The target is a phage protein.

Target sequence: MIDNLLDGLKEGRIKAAEFGQGVDKAMKETLEGTNISAEQLQKWGQAVANGGKEGSAAMTEIAQALSEVDDETKRNELGVKLFGR

Starting binder sequence: FKELLDDFIEIAKYIKEKGKEDKEKTKKEGKKMMEKMEEKFKNDPEEAPIAKNFKGYLLDLVEELDS

Structure prediction before any mutation:
């Protein structure tokens, strides 16, 4: 019910928030050749960790930036890392 | 996947913009849009988990309209 919905939301936000502490080497390699910088992703992760309207705006910005990634394989890989399991 | 992202972005923008005008209408219409998005991708094993996460995020946006 509501707990299941919150679990799904937390799963997505928690993964993105992890990048607020730093983007690891594997993620930097995935970001290579995209319009998404590790620095920008880190800033978005910090906003997601803070929550509230800042976090909601950051989640939307991440999704929008990801939609602009031309490499379908990288776009899917980032989507799973940022929003999936 | 791009189709799912575009749907999410459209719904998120709708909720943020329309929520300032009419919270009740936005909640009702937003939930309908979320259900359509989830239904559209529920049979895709790669996209269904992501659609569920997006729906959760969109529901969080709806809940923020009350704060």
């Amino acid at each position: 019910m509501i707990d299941n919905l919150l679990d799904g939301l937390k799963e997505g936000r928690i993964k993105a928030a992890e990048f607020g502490q730093g983007v690891d080497k594997a993620m930097k390699e995935t970001l290579e050749g995209t319009n998404i910088s590790a620095e920008q992703l880190q800033k978005w992760g910090q906003a997601v960790a803070n929550g509230g309207k800042e976090g909601s705006a950051a989640m939307t910005e991440i999704a929008q930036a990801l939609s602009e990634v031309d490499d379908e394989t990288k776009r899917n890989e980032l989507g799973v890392k940022l929003f999936g399991r | 996947f791009k189709e799912l992202l575009d749907d999410f972005i459209e719904i998120a923008k709708y909720i943020k913009e329309k929520g300032k005008e009419d919270k009740e209408k936005t909640k009702k219409e937003g939930k309908k849009m979320m259900e359509k998005m989830e239904e559209k991708f529920k049979n895709d094993p790669e996209e269904a988990p992501i659609a569920k996460n997006f729906k959760g995020y969109l529901l969080d946006l709806v809940e923020e309209l009350d704060s």

Every structure and every effect described here comes from a computer prediction, and none has been measured in the lab.

Our first candidate carries two binder mutations, I9Y and D60E. In the starting design, I9 rests against the target's A63 and Q64, while D60 forms a salt bridge with the target's R13. The predicted effect is negative, and the binder can no longer be placed reliably. Tyrosine may be too bulky, or the longer glutamate may misplace its charge, but we cannot separate the two. The starting design remains the parent, our best design so far.

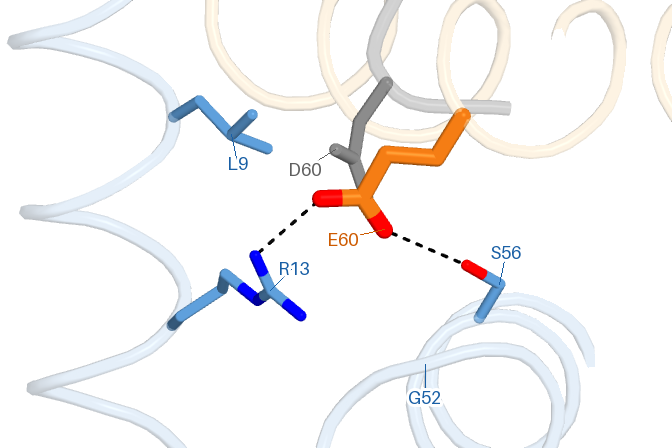
D60E near target L9, R13, G52 and S56, with the old side chain in gray, the new one in orange and target residues in blue. The close-ups each come from a single predicted structure, whose polar contacts are dashed; only those that persist from model to model count as bonds in the text.

Next we try P49E, in the binder's third helix, where the proline has no consistent contact with the target. The mutation is predicted to be harmless. The glutamate does reach the target's R85, but that contact brings no clear gain, so we keep the parent.

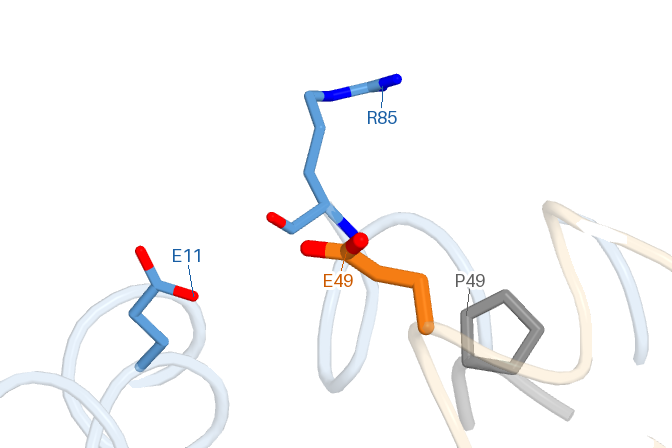
P49E with target E11 and R85.

Further along that helix, the binder's F54 lies against the target's F83, and F54Y adds a hydroxyl to its ring. This is predicted to be harmful, leaving the binding position uncertain. A polar group probably sits poorly in this hydrophobic contact. We stay with phenylalanine.

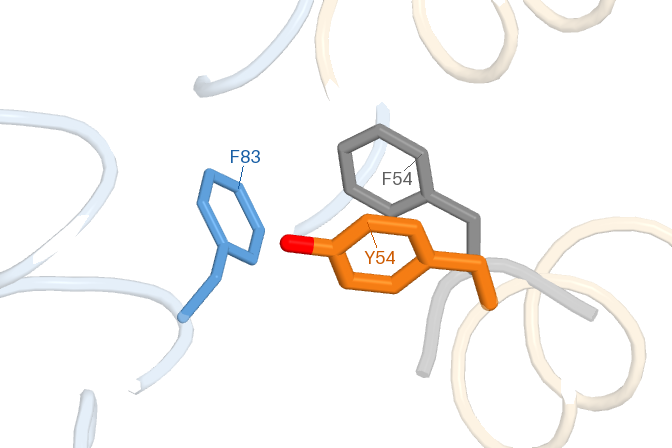
F54Y beside target F83.

Now consider E64V. The binder's E64 only grazes the target's G52, K53 and S56. Here the predicted effect is negative, with no dependable arrangement of the complex. Such light contacts hardly explain that, though losing a negative charge near a lysine could matter, as could valine's weaker preference for helices. E64 stays.

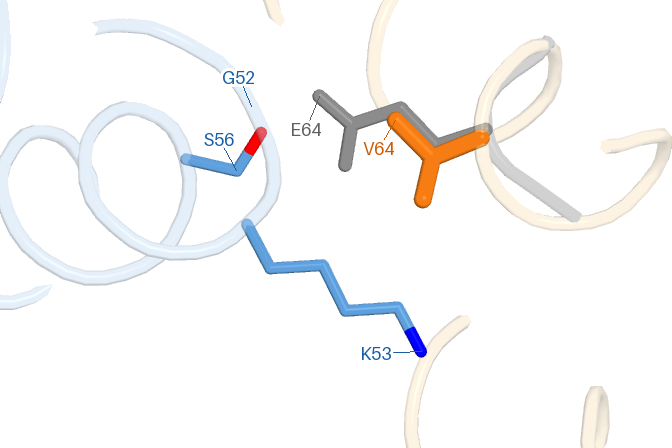
E64V overlaid on the parent's pose, with target G52, K53 and S56.

We move to the binder's first helix for F8A, which removes a ring that leans on the target's A63. The mutation is predicted to be harmful, and the binder has no well-defined place on the target. Alanine likely leaves a gap where the ring covered the target's helix, so we keep F8.

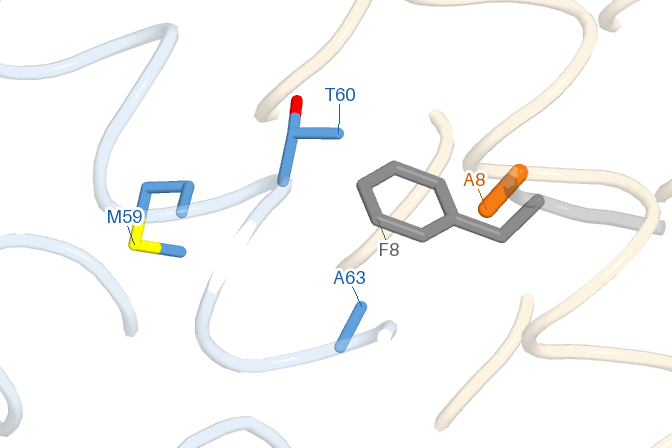
F8A with target M59, T60 and A63.

The binder's N53 makes a hydrogen bond to the backbone of the target's F83, and our next candidate is N53L. Its predicted effect is negative, with the pose becoming unreliable. Leucine is about the size of asparagine, but its side chain cannot form hydrogen bonds, which is probably what this spot needs. The parent is unchanged.

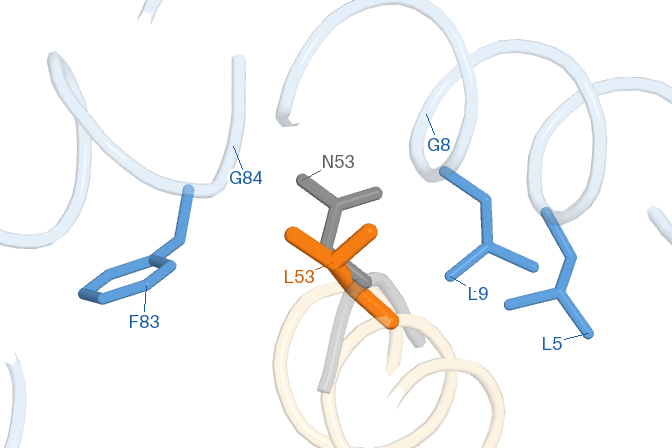
N53L with target L5, G8, L9, F83 and G84.

At the very start of the binder, F1 sits in a loop and touches the target's L66, R75, N76 and G79. F1M is predicted to be very helpful. Methionine keeps the last three contacts and gives up L66. Elsewhere, the binder's K2 and D6 gain hydrogen bonds to the target's S67, and its I50 reaches the target's V80. A slim, flexible side chain may let the first helix settle better than a rigid ring does. This candidate becomes the parent.

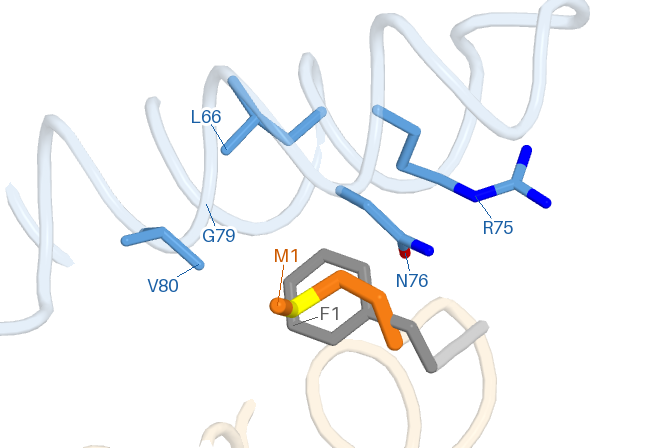
F1M with target L66, R75, N76, G79 and V80.

In this parent, the binder's F8 covers the target's M59 as well as A63, and we try F8I. The predicted effect is negative. Isoleucine only brushes A63, and the hydrogen bonds from the binder's K2 and D6 to the target's S67 disappear. The binder's F54 gains a contact with the target's A63, and its G56 backbone bonds to the target's R13, without making up the difference. Together with alanine, this suggests that position 8 needs the ring's reach. F8 stays.

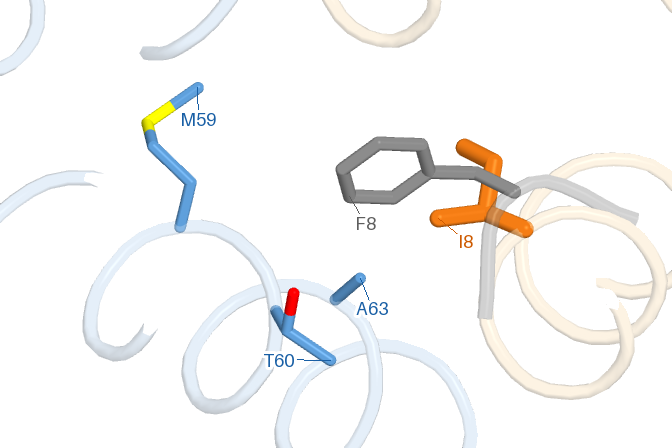
F8I with target M59, T60 and A63.

What about I50R? The binder's I50 nestles against the target's V80 and F83. The mutation is predicted to be very harmful, and no trustworthy pose emerges. Pushing a long, charged side chain onto two hydrophobic residues is probably costly, so we retain isoleucine.

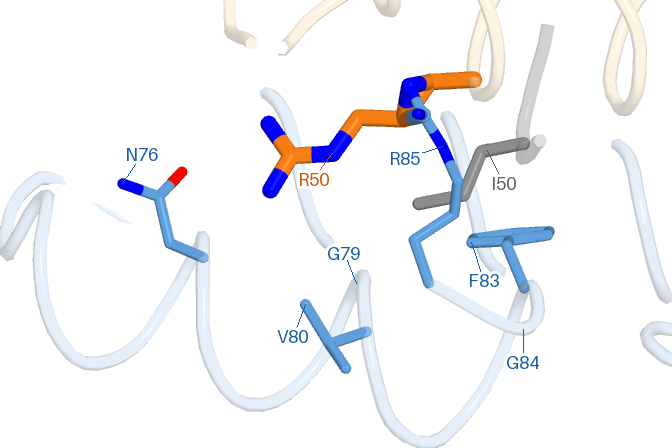
I50R with target N76, G79, V80, F83, G84 and R85.

The next candidate pairs E21K with Y57T. The binder's E21, in the first helix, has no lasting target contact, while its Y57 hydrogen-bonds to the target's S56 and touches M59. The predicted effect is strongly positive. K21 also stays clear of the target, and T57 fits against S56 and M59. The binder's F8 now reaches the target's T60, and its E64 touches the target's K53 and hydrogen-bonds to S56. The smaller threonine may let the helices approach more closely, but the charge reversal could also contribute, so the credit belongs to the pair. We carry both forward.

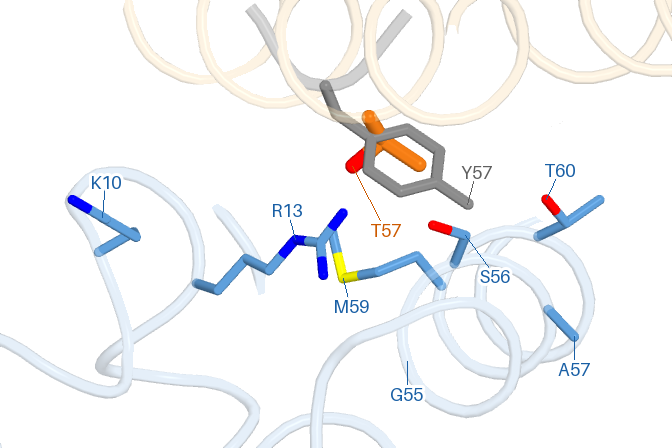
Y57T with target K10, R13, G55, S56, A57, M59 and T60.

We return to binder position 53 with N53K. By now the asparagine touches the target's G12 and hydrogen-bonds to the backbones of G12 and F83. The mutation is predicted to be helpful. Lysine bonds to the backbones of the target's R13, F83 and G84 and lies against I14. The binder's F54 gains the target's M59, although I50 loses the target's V80 and D60 loses its salt bridge to R13. Unlike leucine, lysine can donate hydrogen bonds, and its length probably helps it link two target loops. This is our new parent.

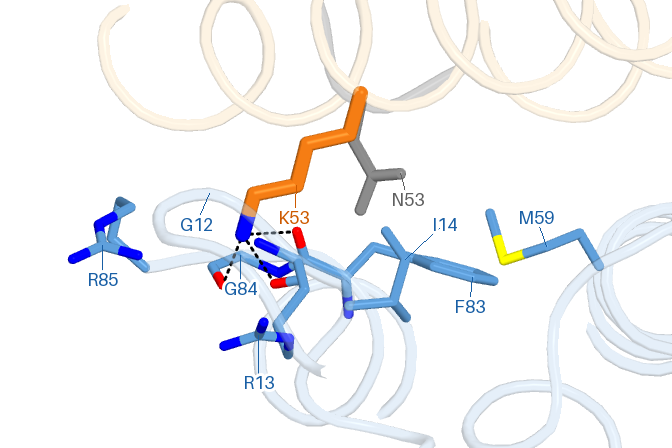
N53K with target G12, R13, I14, M59, F83, G84 and R85.

Back in the first helix, the binder's L5 is tucked among the target's A63, L66, S67 and R75. For L5R, the predicted effect is strongly negative, and the binder's placement becomes uncertain. Arginine would bring extra length and a positive charge into a partly hydrophobic pocket beside another arginine, which likely suits it badly. We keep leucine.

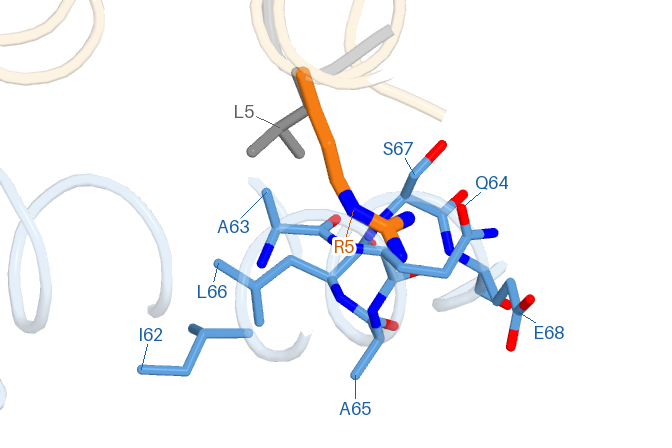
L5R overlaid on the parent's pose, with target residues I62 through E68.

Now we try P49E again, on a parent whose proline touches the target's R85. This time it is predicted to be helpful. Glutamate touches the same arginine, so the contacts alone do not explain the gain. A nearby negative charge, or a helix freed of proline, may count for more after the intervening mutations. Either way, the same mutation can fare differently in a different parent, and we adopt E49.

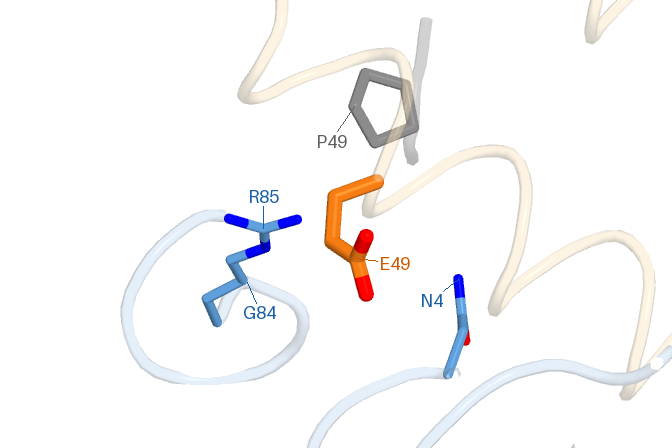
P49E with target N4, G84 and R85.

Next comes M1L, where the binder's methionine spans the target's R75, N76 and G79. The predicted effect is strongly negative. Leucine keeps only R75, and at the binder's other end, its S67 loses a hydrogen bond to the target's K53. Since phenylalanine also does worse than methionine, a long, unbranched shape seems to matter more than hydrophobicity alone. M1 stays.

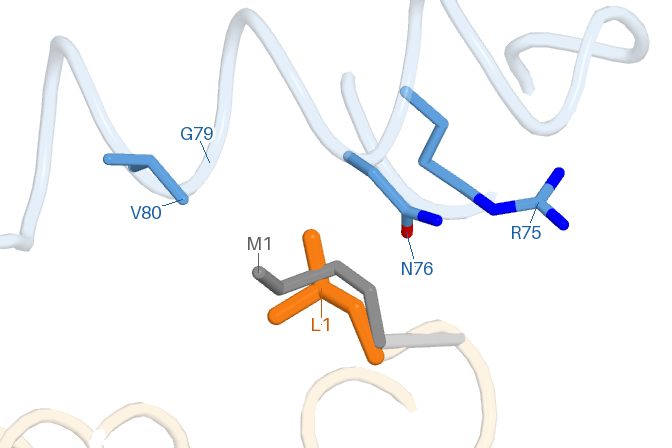
M1L with target R75, N76, G79 and V80.

With L5F, we put a ring in place of the binder leucine that meets the target's A63, L66, S67 and R75. This is predicted to be very harmful. Phenylalanine reaches the target's F83 but loses A63, and the binder's K2 now leans on the target's S67. Meanwhile, the binder's M1 loses the target's R75, and the binder's S67 loses its bond to the target's K53. The ring probably disturbs the fit of its neighbors, so the parent stands.

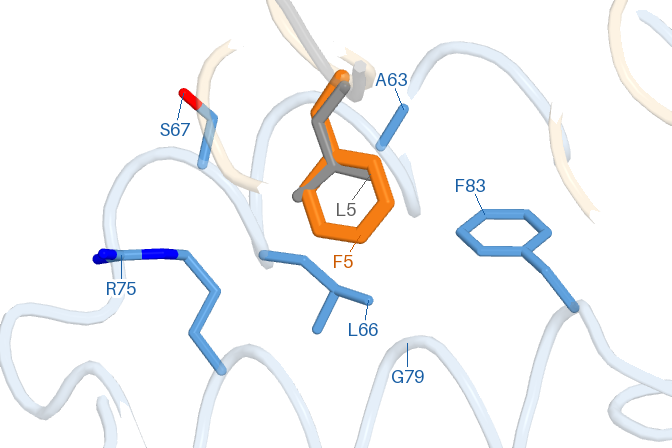
L5F with target A63, L66, S67, R75 and F83, along with G79.

L5G removes the side chain from those same four target residues altogether. Its predicted effect is strongly negative, with no reliable pose. Glycine presumably leaves the pocket empty and may loosen the binder's helix as well. We do not keep it.

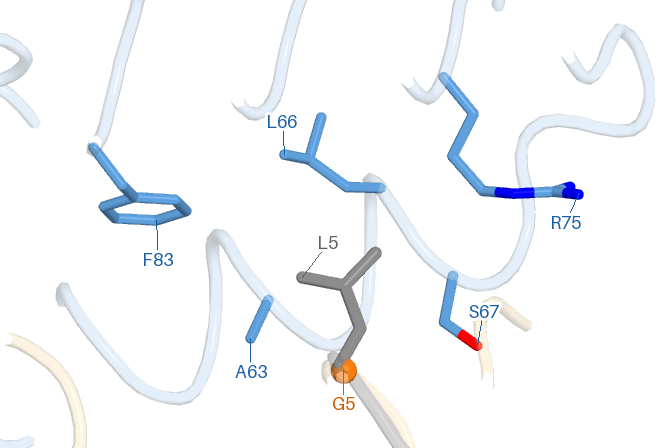
L5G overlaid on the parent's pose, with target A63, L66, S67, R75 and F83.

L5V offers that pocket another branched hydrophobic residue, one carbon smaller than leucine. It is predicted to be very harmful, again leaving the binder's position in doubt. Valine is probably too short and branches too near the backbone. With larger and smaller replacements all faring badly, the pocket seems to select for leucine's shape, and L5 remains.

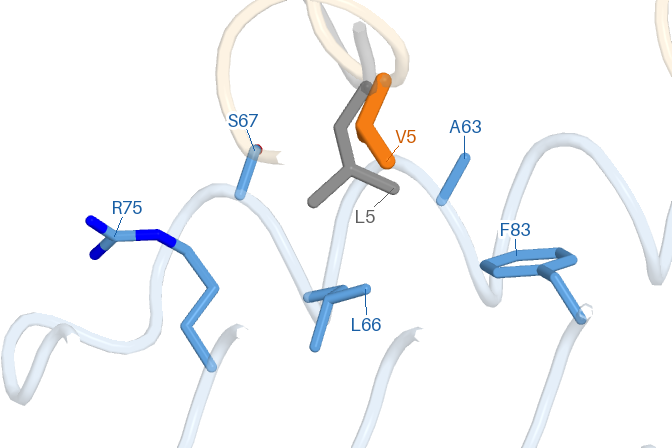
L5V with target A63, L66, S67, R75 and F83.

Now take E49D, which shortens the binder side chain resting on the target's R85. The predicted effect is neutral. Aspartate keeps that contact and adds both a salt bridge to R85 and a hydrogen bond to its backbone. These extra bonds bring no clear benefit, perhaps because water competes for them, and we stay with glutamate.

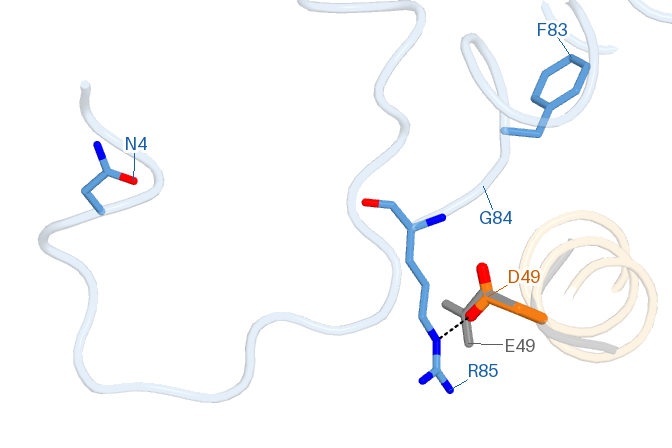
E49D with target N4, F83, G84 and R85.

D60N removes the charge from a binder residue that now only skims the target's S56. It is predicted to be harmless. Asparagine skims S56 too, while the binder's E64 and S67 lose their hydrogen bonds to the target's S56 and K53, respectively. With the R13 salt bridge already gone, this charge appears dispensable, but nothing is gained and we keep the parent.

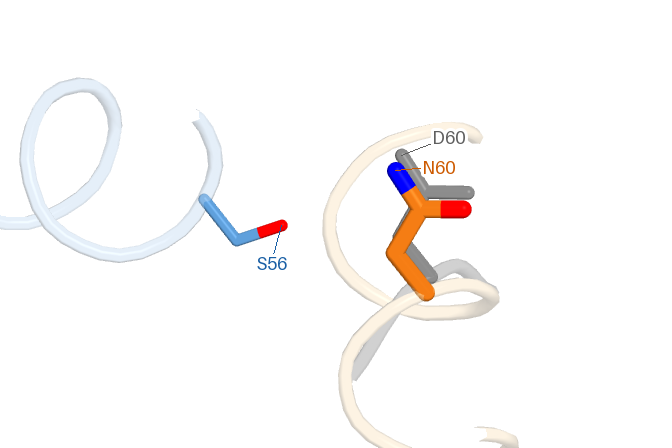
D60N beside target S56.

The best design overall therefore carries F1M, E21K, P49E, N53K and Y57T. It is predicted to be far better than the starting design, and its modelled interface is confident.

Final binder sequence: MKELLDDFIEIAKYIKEKGKKDKEKTKKEGKKMMEKMEEKFKNDPEEAEIAKKFKGTLLDLVEELDS

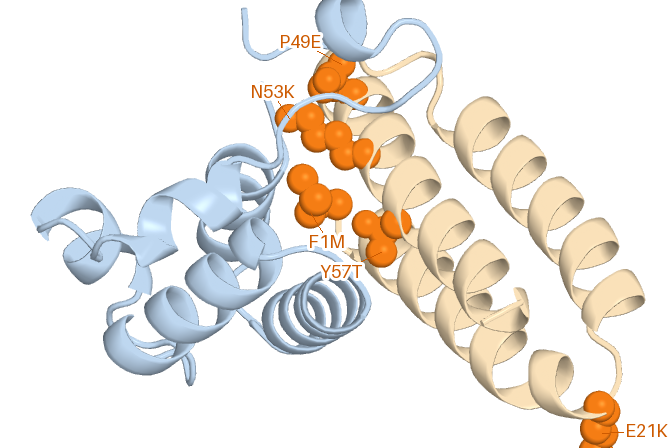
The whole final complex, with the target in pale blue, the binder in pale orange and side chains that differ from the start as orange spheres.

So what does this target want from a binder? The predictions favor closely fitted hydrophobic side chains at the start of the binder: methionine at 1 along the target's R75, N76 and G79, leucine at 5 among A63, L66, S67 and R75, and phenylalanine at 8 over M59, T60 and A63. In the third helix, they favor nonpolar I50 and F54 against the target's F83, and lysine at 53 to bond with the backbones of the target's loops.

Around that core, they favor either acidic residue at binder position 49, near the target's R85, and glutamate at 64, near the target's K53 and S56. Threonine at 57 is supported only in combination with lysine at 21, and position 60 tolerates asparagine.

The predictions argue against leucine or phenylalanine at binder position 1, resizing 5, shrinking 8, placing arginine at 5 or 50, adding a hydroxyl at 54, and giving up the polar side chains at 53 and 64. Above all, they favor the right shape in the right place, since extra contacts alone do not ensure better predicted binding.